# Side-chain replacements in a minibinder against ribonuclease VapC

The starting design is a helical minibinder of 88 residues that lies against the bacterial ribonuclease VapC with its helices 1 and 4.

Target sequence: MTLFLLDTNAVSDLLRRPAGPVAERVRLVGEDNICMSIVVSAELEYGAGKKADRTLERRIEEIRRRIPVMAFEQPADLHYGIIRARLEAKGRQIGANDLFIAAHALALGATLVTDNIREFSRVPDLPIENWLRH

Starting design: SESPRARRFKRRIYLGQLRRIAVEYAKRSGGDGRASAERVIRMAERALRGENVDPEDLRRNAQRLRRYIEELDPRLAREMEIDIRRLP

Folding the sequences together gives this model.
């Protein structure tokens, strides 16, 4: 049974559109198969804090009760080192937070759910799906 | 403090990772090492299906496999050791 790690844009779609395409896929694959990284949770907190949007803050708290927030723990650091070294050897880079999220997905054995396919496809052996497109 | 849901989720993760590592090693091995890997694969798959698998038996077999893996791929063996420790 496939485990899915939601990227920030996927969780944001759930927040914005409770009956949207990401919500439909969550229902189809089952909530017990969904999680997010602590890095994604931090990005959501930054976004809500920057806007001073208390309604959004409450919605983020609600979604975190349904979708587990996974701590960035060993062996994710091992995956981070391997990915970063390989990308640098090829003269390629991805964003700093995205690198942590990719490493986290590999450590969890999860498929990453993101609409940022171009950036994450640079990471070798990372399964990726885009639930924002039909 | 972890909820029962979070513990169940972590168990699926680390069983899955033990299976993945065992499969990866089996592709690159033969003899007793491959047989050890195939045993761990079967145990992890049974556990992921919700079948009763003795946790101590699984740990013992996973540690045996890890020692075979260490001879070929020390980095993969280190990852496996961590995943064994994380398995609730």
């Amino acid at each position: 049974m496939t485990l899915f790690l939601l990227d920030t844009n996927a969780v944001s779609d759930l927040l914005r559109r409770p009956a949207g395409p990401v919500a439909e896929r969550v229902r189809l694959v089952g909530e017990d198969n969904i999680c997010m990284s602590i890095v994604v949770s931090a990005e959501l907190e930054y976004g809500a804090g920057k806007k001073a949007d208390r309604t959004l803050e409450r919605r983020i708290e609600e979604i975190r009760r349904r979708i587990p927030v996974m701590a960035f723990e060993q062996p994710a650091d091992l995956h981070y080192g391997i990915i970063r070294a390989r990308l640098e050897a090829k003269g390629r880079q991805i964003g700093a937070n995205d690198l942590f999220i990719a490493a986290h997905a590999l450590a969890l054995g999860a498929t990453l759910v993101t609409d940022n396919i171009r950036e994450f496809s640079r990471v070798p052996d990372l399964p990726i799906e885009n639930w924002l497109r039909h | 403090s972890e909820s029962p849901r979070a513990r169940r989720f972590k168990r699926r993760i680390y069983l899955g990772q033990l299976r993945r590592i065992a499969v990866e090693y089996a592709k690159r091995s033969g003899g007793d090492g491959r047989a050890s890997a195939e045993r761990v694969i079967r145990m992890a798959e049974r556990a992921l299906r919700g079948e009763n698998v003795d946790p101590e038996d699984l740990r013992r077999n996973a540690q045996r496999l890890r020692r075979y893996i260490e001879e070929l791929d020390p980095r993969l063996a280190r990852e496996m050791e961590i995943d064994i420790r994380r398995l609730p």

On binder helix 1, F9 rests against target L3, C35 and M70, and I13 against target L3 and L108. Polar contacts surround this hydrophobic patch: binder R5 reaches target D32 and R66, K10 reaches E73, R12 reaches D32 and N33, and Q17 reaches the backbone of L106 and A107.

On helix 4, binder E79, I82 and R86 line up along the target loop from E73 to P75, with E79 also hydrogen bonding to target H79. Binder R75 touches the target's own I82.

All structures and binding changes here are a computer model's assessment of predicted complexes, not measurements.

## 1. I82Y

Replacing binder I82 with tyrosine is predicted to be neutral, so the starting design stays. The isoleucine, on helix 4, lies against target Q74 and P75. Tyrosine keeps those contacts, reaches target L78 and hydrogen bonds to Q74, while binder Q17 gains a bond to the backbone of target G109. The contacts do not explain why these additions bring no benefit.

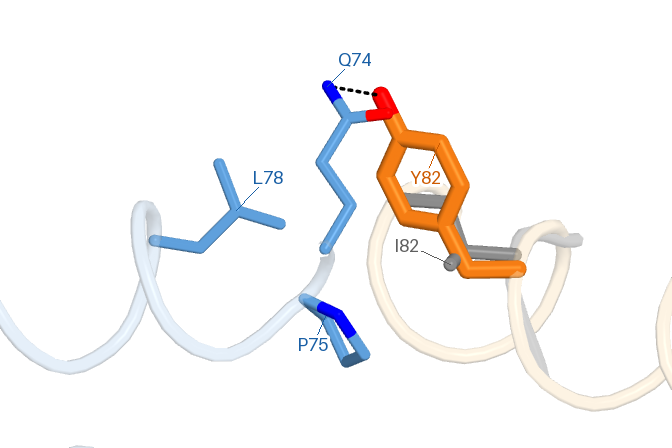
I82Y beside target Q74, P75 and L78, with the old side chain in gray, the new one in orange and target residues in blue. Dashes in these pictures mark polar contacts in a single prediction; only those that persist from model to model count as bonds in the text.

## 2. E79V

E79V, also on helix 4, is predicted to be harmful and is dropped. The glutamate leans on target P75 and hydrogen bonds to target H79. Valine is shorter and has no polar group to make that bond, which may be the problem, but the variant cannot be placed reliably enough to describe its contacts.

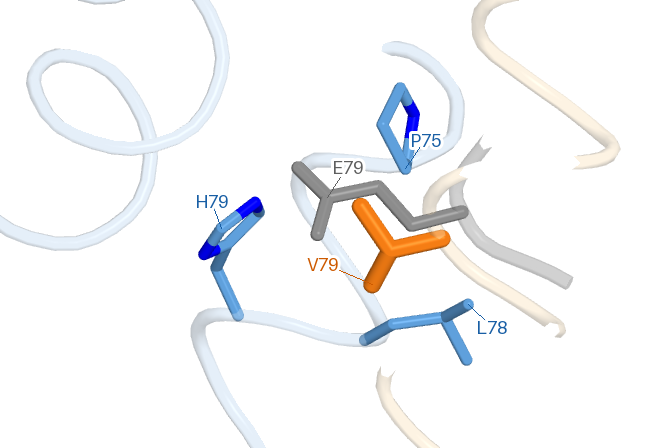
E79V with target P75, L78 and H79.

## 3. R86K

The prediction for R86K is that it helps, making this variant the best design so far. Near the end of helix 4, arginine lies along target E73, forms a salt bridge with it and hydrogen bonds to the backbone of Q74. Lysine retains only the salt bridge. The charge pair may be what matters here, although the contacts do not show why lysine does better.

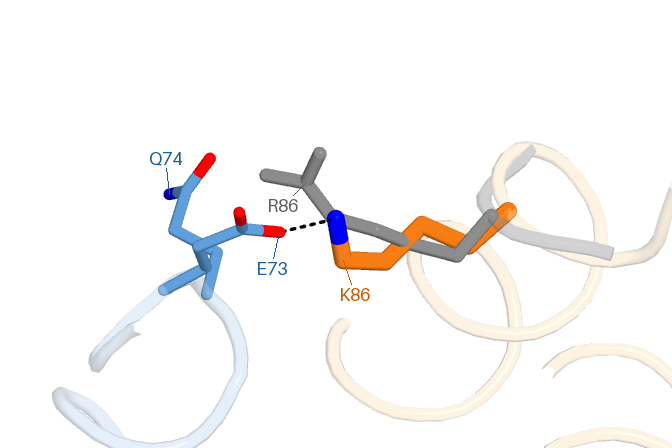
R86K next to target E73 and Q74.

## 4. D83Y

Added to R86K, the replacement D83Y is predicted to be helpful and is carried forward. The aspartate on helix 4 only grazes target P75. Tyrosine settles against that proline and hydrogen bonds to the backbone of target A107, though binder R78 loses touch with target L78. An aromatic ring suits a proline surface, and its length probably lets the hydroxyl reach a partner too distant for aspartate.

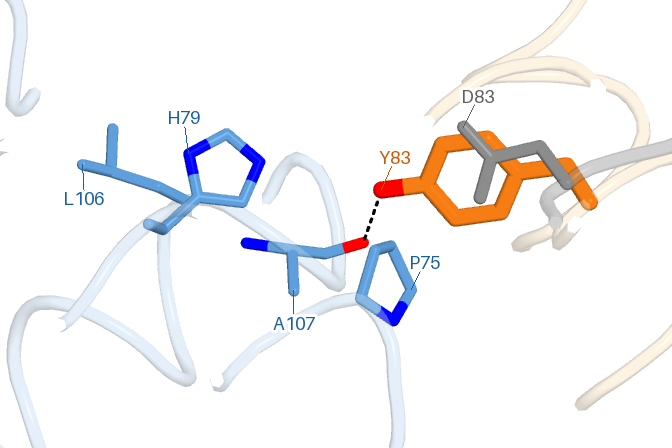
D83Y among target P75, H79, L106 and A107.

## 5. F9L

On helix 1, F9L is predicted to be helpful, and it joins R86K and D83Y in the best design so far. Leucine keeps the phenylalanine's contacts with target L3 and M70 and trades C35 for P68. Nearby, binder R5 gains hydrogen bonds to the backbone of target E31 and R66, and binder R12 to that of T2. The smaller hydrophobic side chain may let the helix seat more closely.

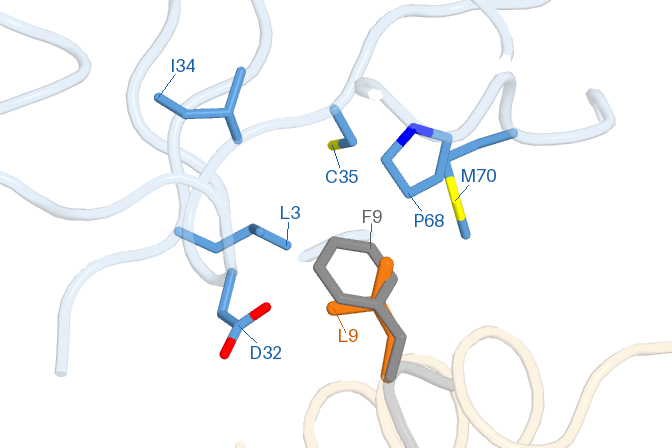
F9L surrounded by target L3, D32, I34, C35, P68 and M70.

## 6. Y83R

Y83R comes out as harmful in the prediction, so tyrosine remains. Like tyrosine, arginine touches target P75 and bonds to the backbone of A107, and binder I82 gains contact with target L78. However, binder Q17 loses its hydrogen bonds to the backbone of target L106 and A107, and R12 loses its bond to T2. The cost may therefore arise on helix 1, away from the replaced residue.

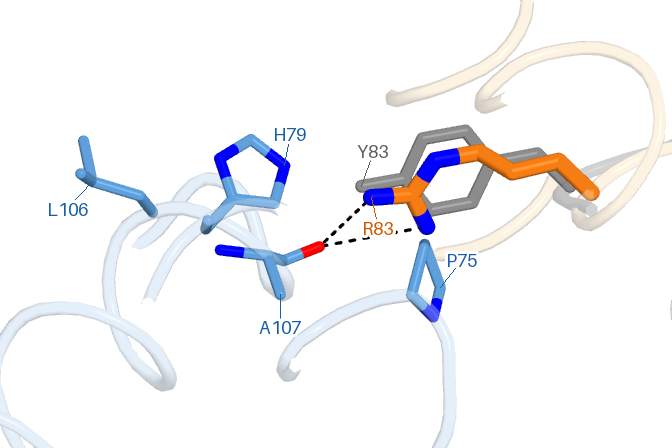
Y83R with target P75, H79, L106 and A107.

## 7. K86L

Leucine in place of binder K86 is predicted to be harmful and is not kept. The salt bridge with target E73 disappears, leaving only a glancing contact with Q74. A nonpolar side chain apparently has little to offer beside this acidic loop residue.

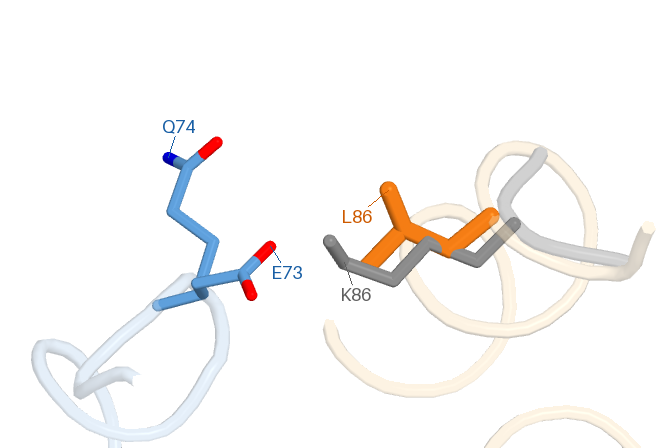
K86L near target E73 and Q74.

## 8. L9S

L9S is predicted to be very harmful, and leucine stays. Where leucine fits against target L3, P68 and M70, serine makes no lasting contact. Binder R12 also loses its hydrogen bonds to the backbone of target M1 and T2. A small polar residue probably leaves the hydrophobic patch uncovered and loosens the neighboring turn of helix 1.

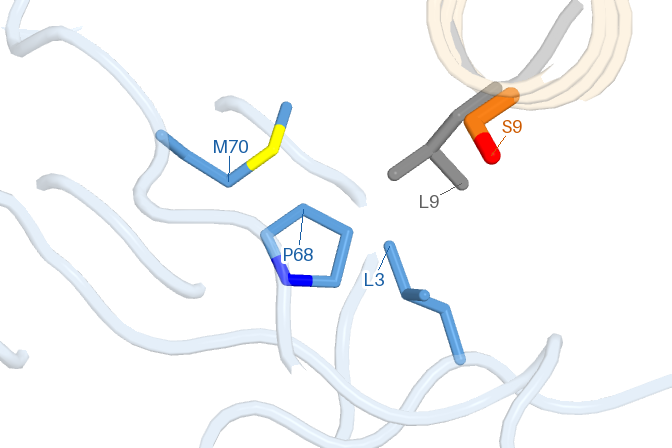
L9S facing target L3, P68 and M70.

## 9. K86S

The model predicts K86S to be harmful, so the best design so far is unchanged. Serine gives up the salt bridge with target E73 and finds no stable partner. Since both leucine and serine fall short of lysine, the position seems to need a positive charge, and polarity alone is no substitute.

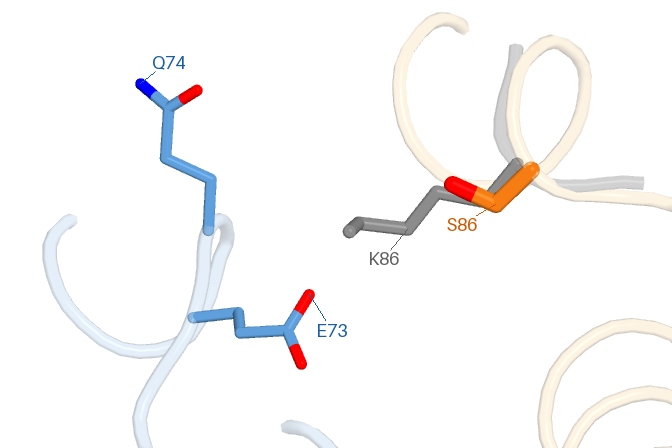
K86S alongside target E73 and Q74.

## 10. I13H

For I13H, on helix 1, the predicted effect is very harmful, and the replacement is discarded. Isoleucine sits against target L3 and L108. A flat, polar histidine ring plausibly fits those leucines poorly, but the modelled placement of this variant is too uncertain to show what it touches.

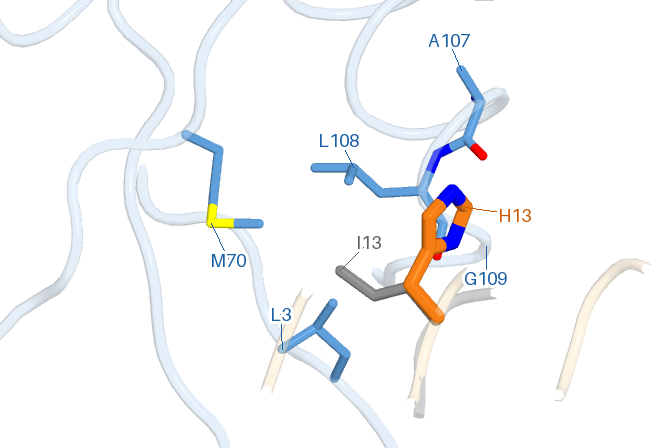
I13H amid target L3, M70, A107, L108 and G109.

## 11. R78K

R78K is predicted to be harmless but no improvement, so arginine is retained. In the best design so far, this helix 4 residue is again touching target L78, and lysine does the same. Both have a long aliphatic stem, which is probably all that this contact requires.

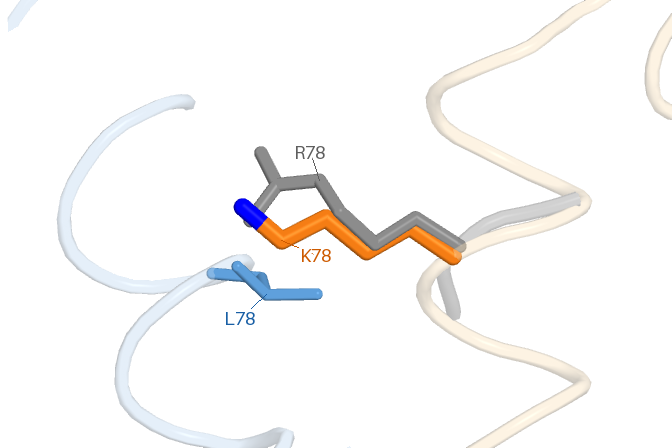
Binder R78K beside target L78.

## 12. E79D

Shortening binder E79 to aspartate is predicted to be very harmful, and glutamate stays. The contact with target P75 and the hydrogen bond to target H79 are lost. Aspartate lies against target L78 instead, as binder R75 now does too. The charge is unchanged, so this step and E79V together suggest that the position needs both a polar tip and the length to bring it to H79.

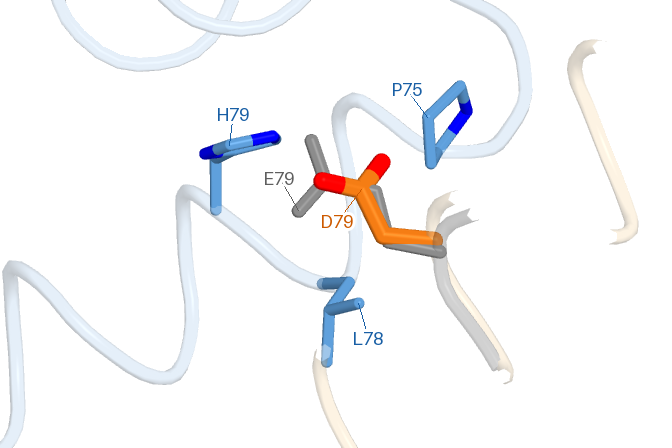
E79D with target P75, L78 and H79.

## 13. R12L

R12L is predicted to be harmful and is set aside. From helix 1, arginine touches target M1 and hydrogen bonds to N33 and to the backbone of M1, T2 and D32. Leucine offers only nonpolar contact with target M1 and L3. Binder R8 picks up a bond to the D32 backbone, but this apparently does not make up for the lost network.

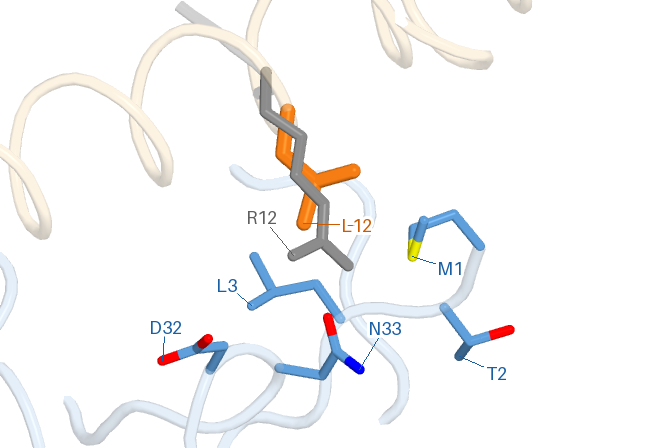
R12L among target M1, T2, L3, D32 and N33.

## 14. R12K

Lysine at binder position 12 is also predicted to be harmful, so arginine remains. It preserves the charge and the contact with target M1, but none of the hydrogen bonds. The likely requirement is arginine's broad guanidinium group, which can donate hydrogen bonds in several directions at once.

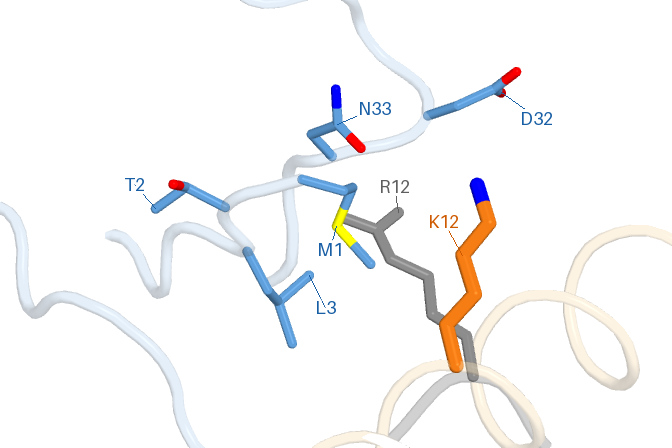
R12K with target M1, T2, L3, D32 and N33.

## 15. L9A

L9A is very harmful in the prediction and is not carried forward. Alanine has no steady hold on target L3, P68 or M70, and binder R12 loses its bond to the T2 backbone. Because nonpolar alanine suffers much as serine does, lost bulk is the likelier cause in both steps.

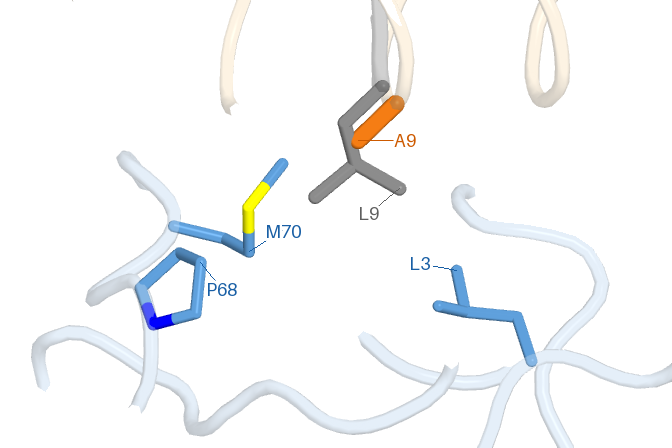
L9A opposite target L3, P68 and M70.

## 16. A6M

A6M is predicted to be helpful and is kept. Alanine, a turn before L9 on helix 1, makes no persistent contact with the target, whereas methionine reaches target M70. Its long, flexible side chain probably extends the hydrophobic contact that binder L9 already makes there.

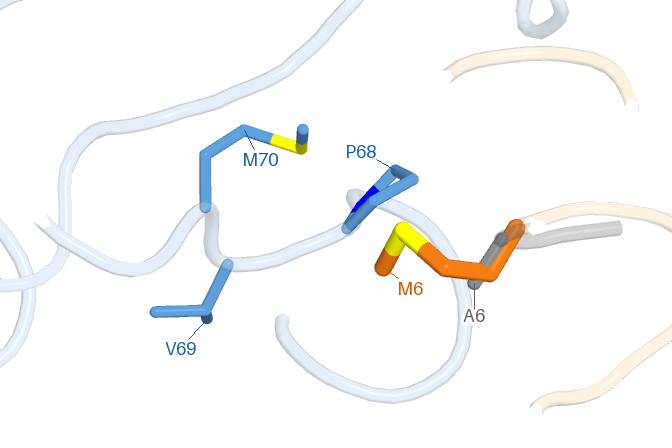
A6M next to target P68, V69 and M70.

## The overall best design

The best design carries A6M, F9L, D83Y and R86K. It is predicted to bind far better than the starting design, and its interface is modelled with confidence.

Final sequence: SESPRMRRLKRRIYLGQLRRIAVEYAKRSGGDGRASAERVIRMAERALRGENVDPEDLRRNAQRLRRYIEELDPRLAREMEIYIRKLP

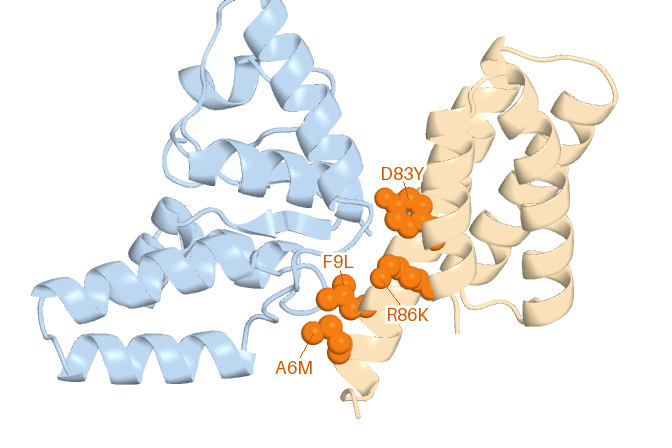
The whole final complex, with the target in pale blue, the binder in pale orange and the side chains that differ from the start as orange spheres.

## What this target wants from a binder

On helix 1, the predictions favor hydrophobic side chains over target L3, P68, M70 and L108: methionine at binder position 6, leucine at 9 and isoleucine at 13. Size matters at 9, where phenylalanine does less well and alanine or serine far less well. Around this patch, binder R5, R12 and Q17 hydrogen bond to the target backbone, and neither lysine nor leucine stands in for R12.

On helix 4, they favor glutamate at binder position 79 to reach target H79, tyrosine at 83 to span P75 and the A107 backbone, and lysine at 86 to pair with E73. Lysine at binder position 78 and tyrosine at 82 are tolerated without gain.

The predictions argue most strongly against a small residue at 9, histidine at 13 and aspartate at 79. They also disfavor valine at 79, arginine at 83 and loss of the positive charge at 86. At 12 and 79, matching the charge is not enough, and the side chain appears to need the shape and reach to make its hydrogen bonds.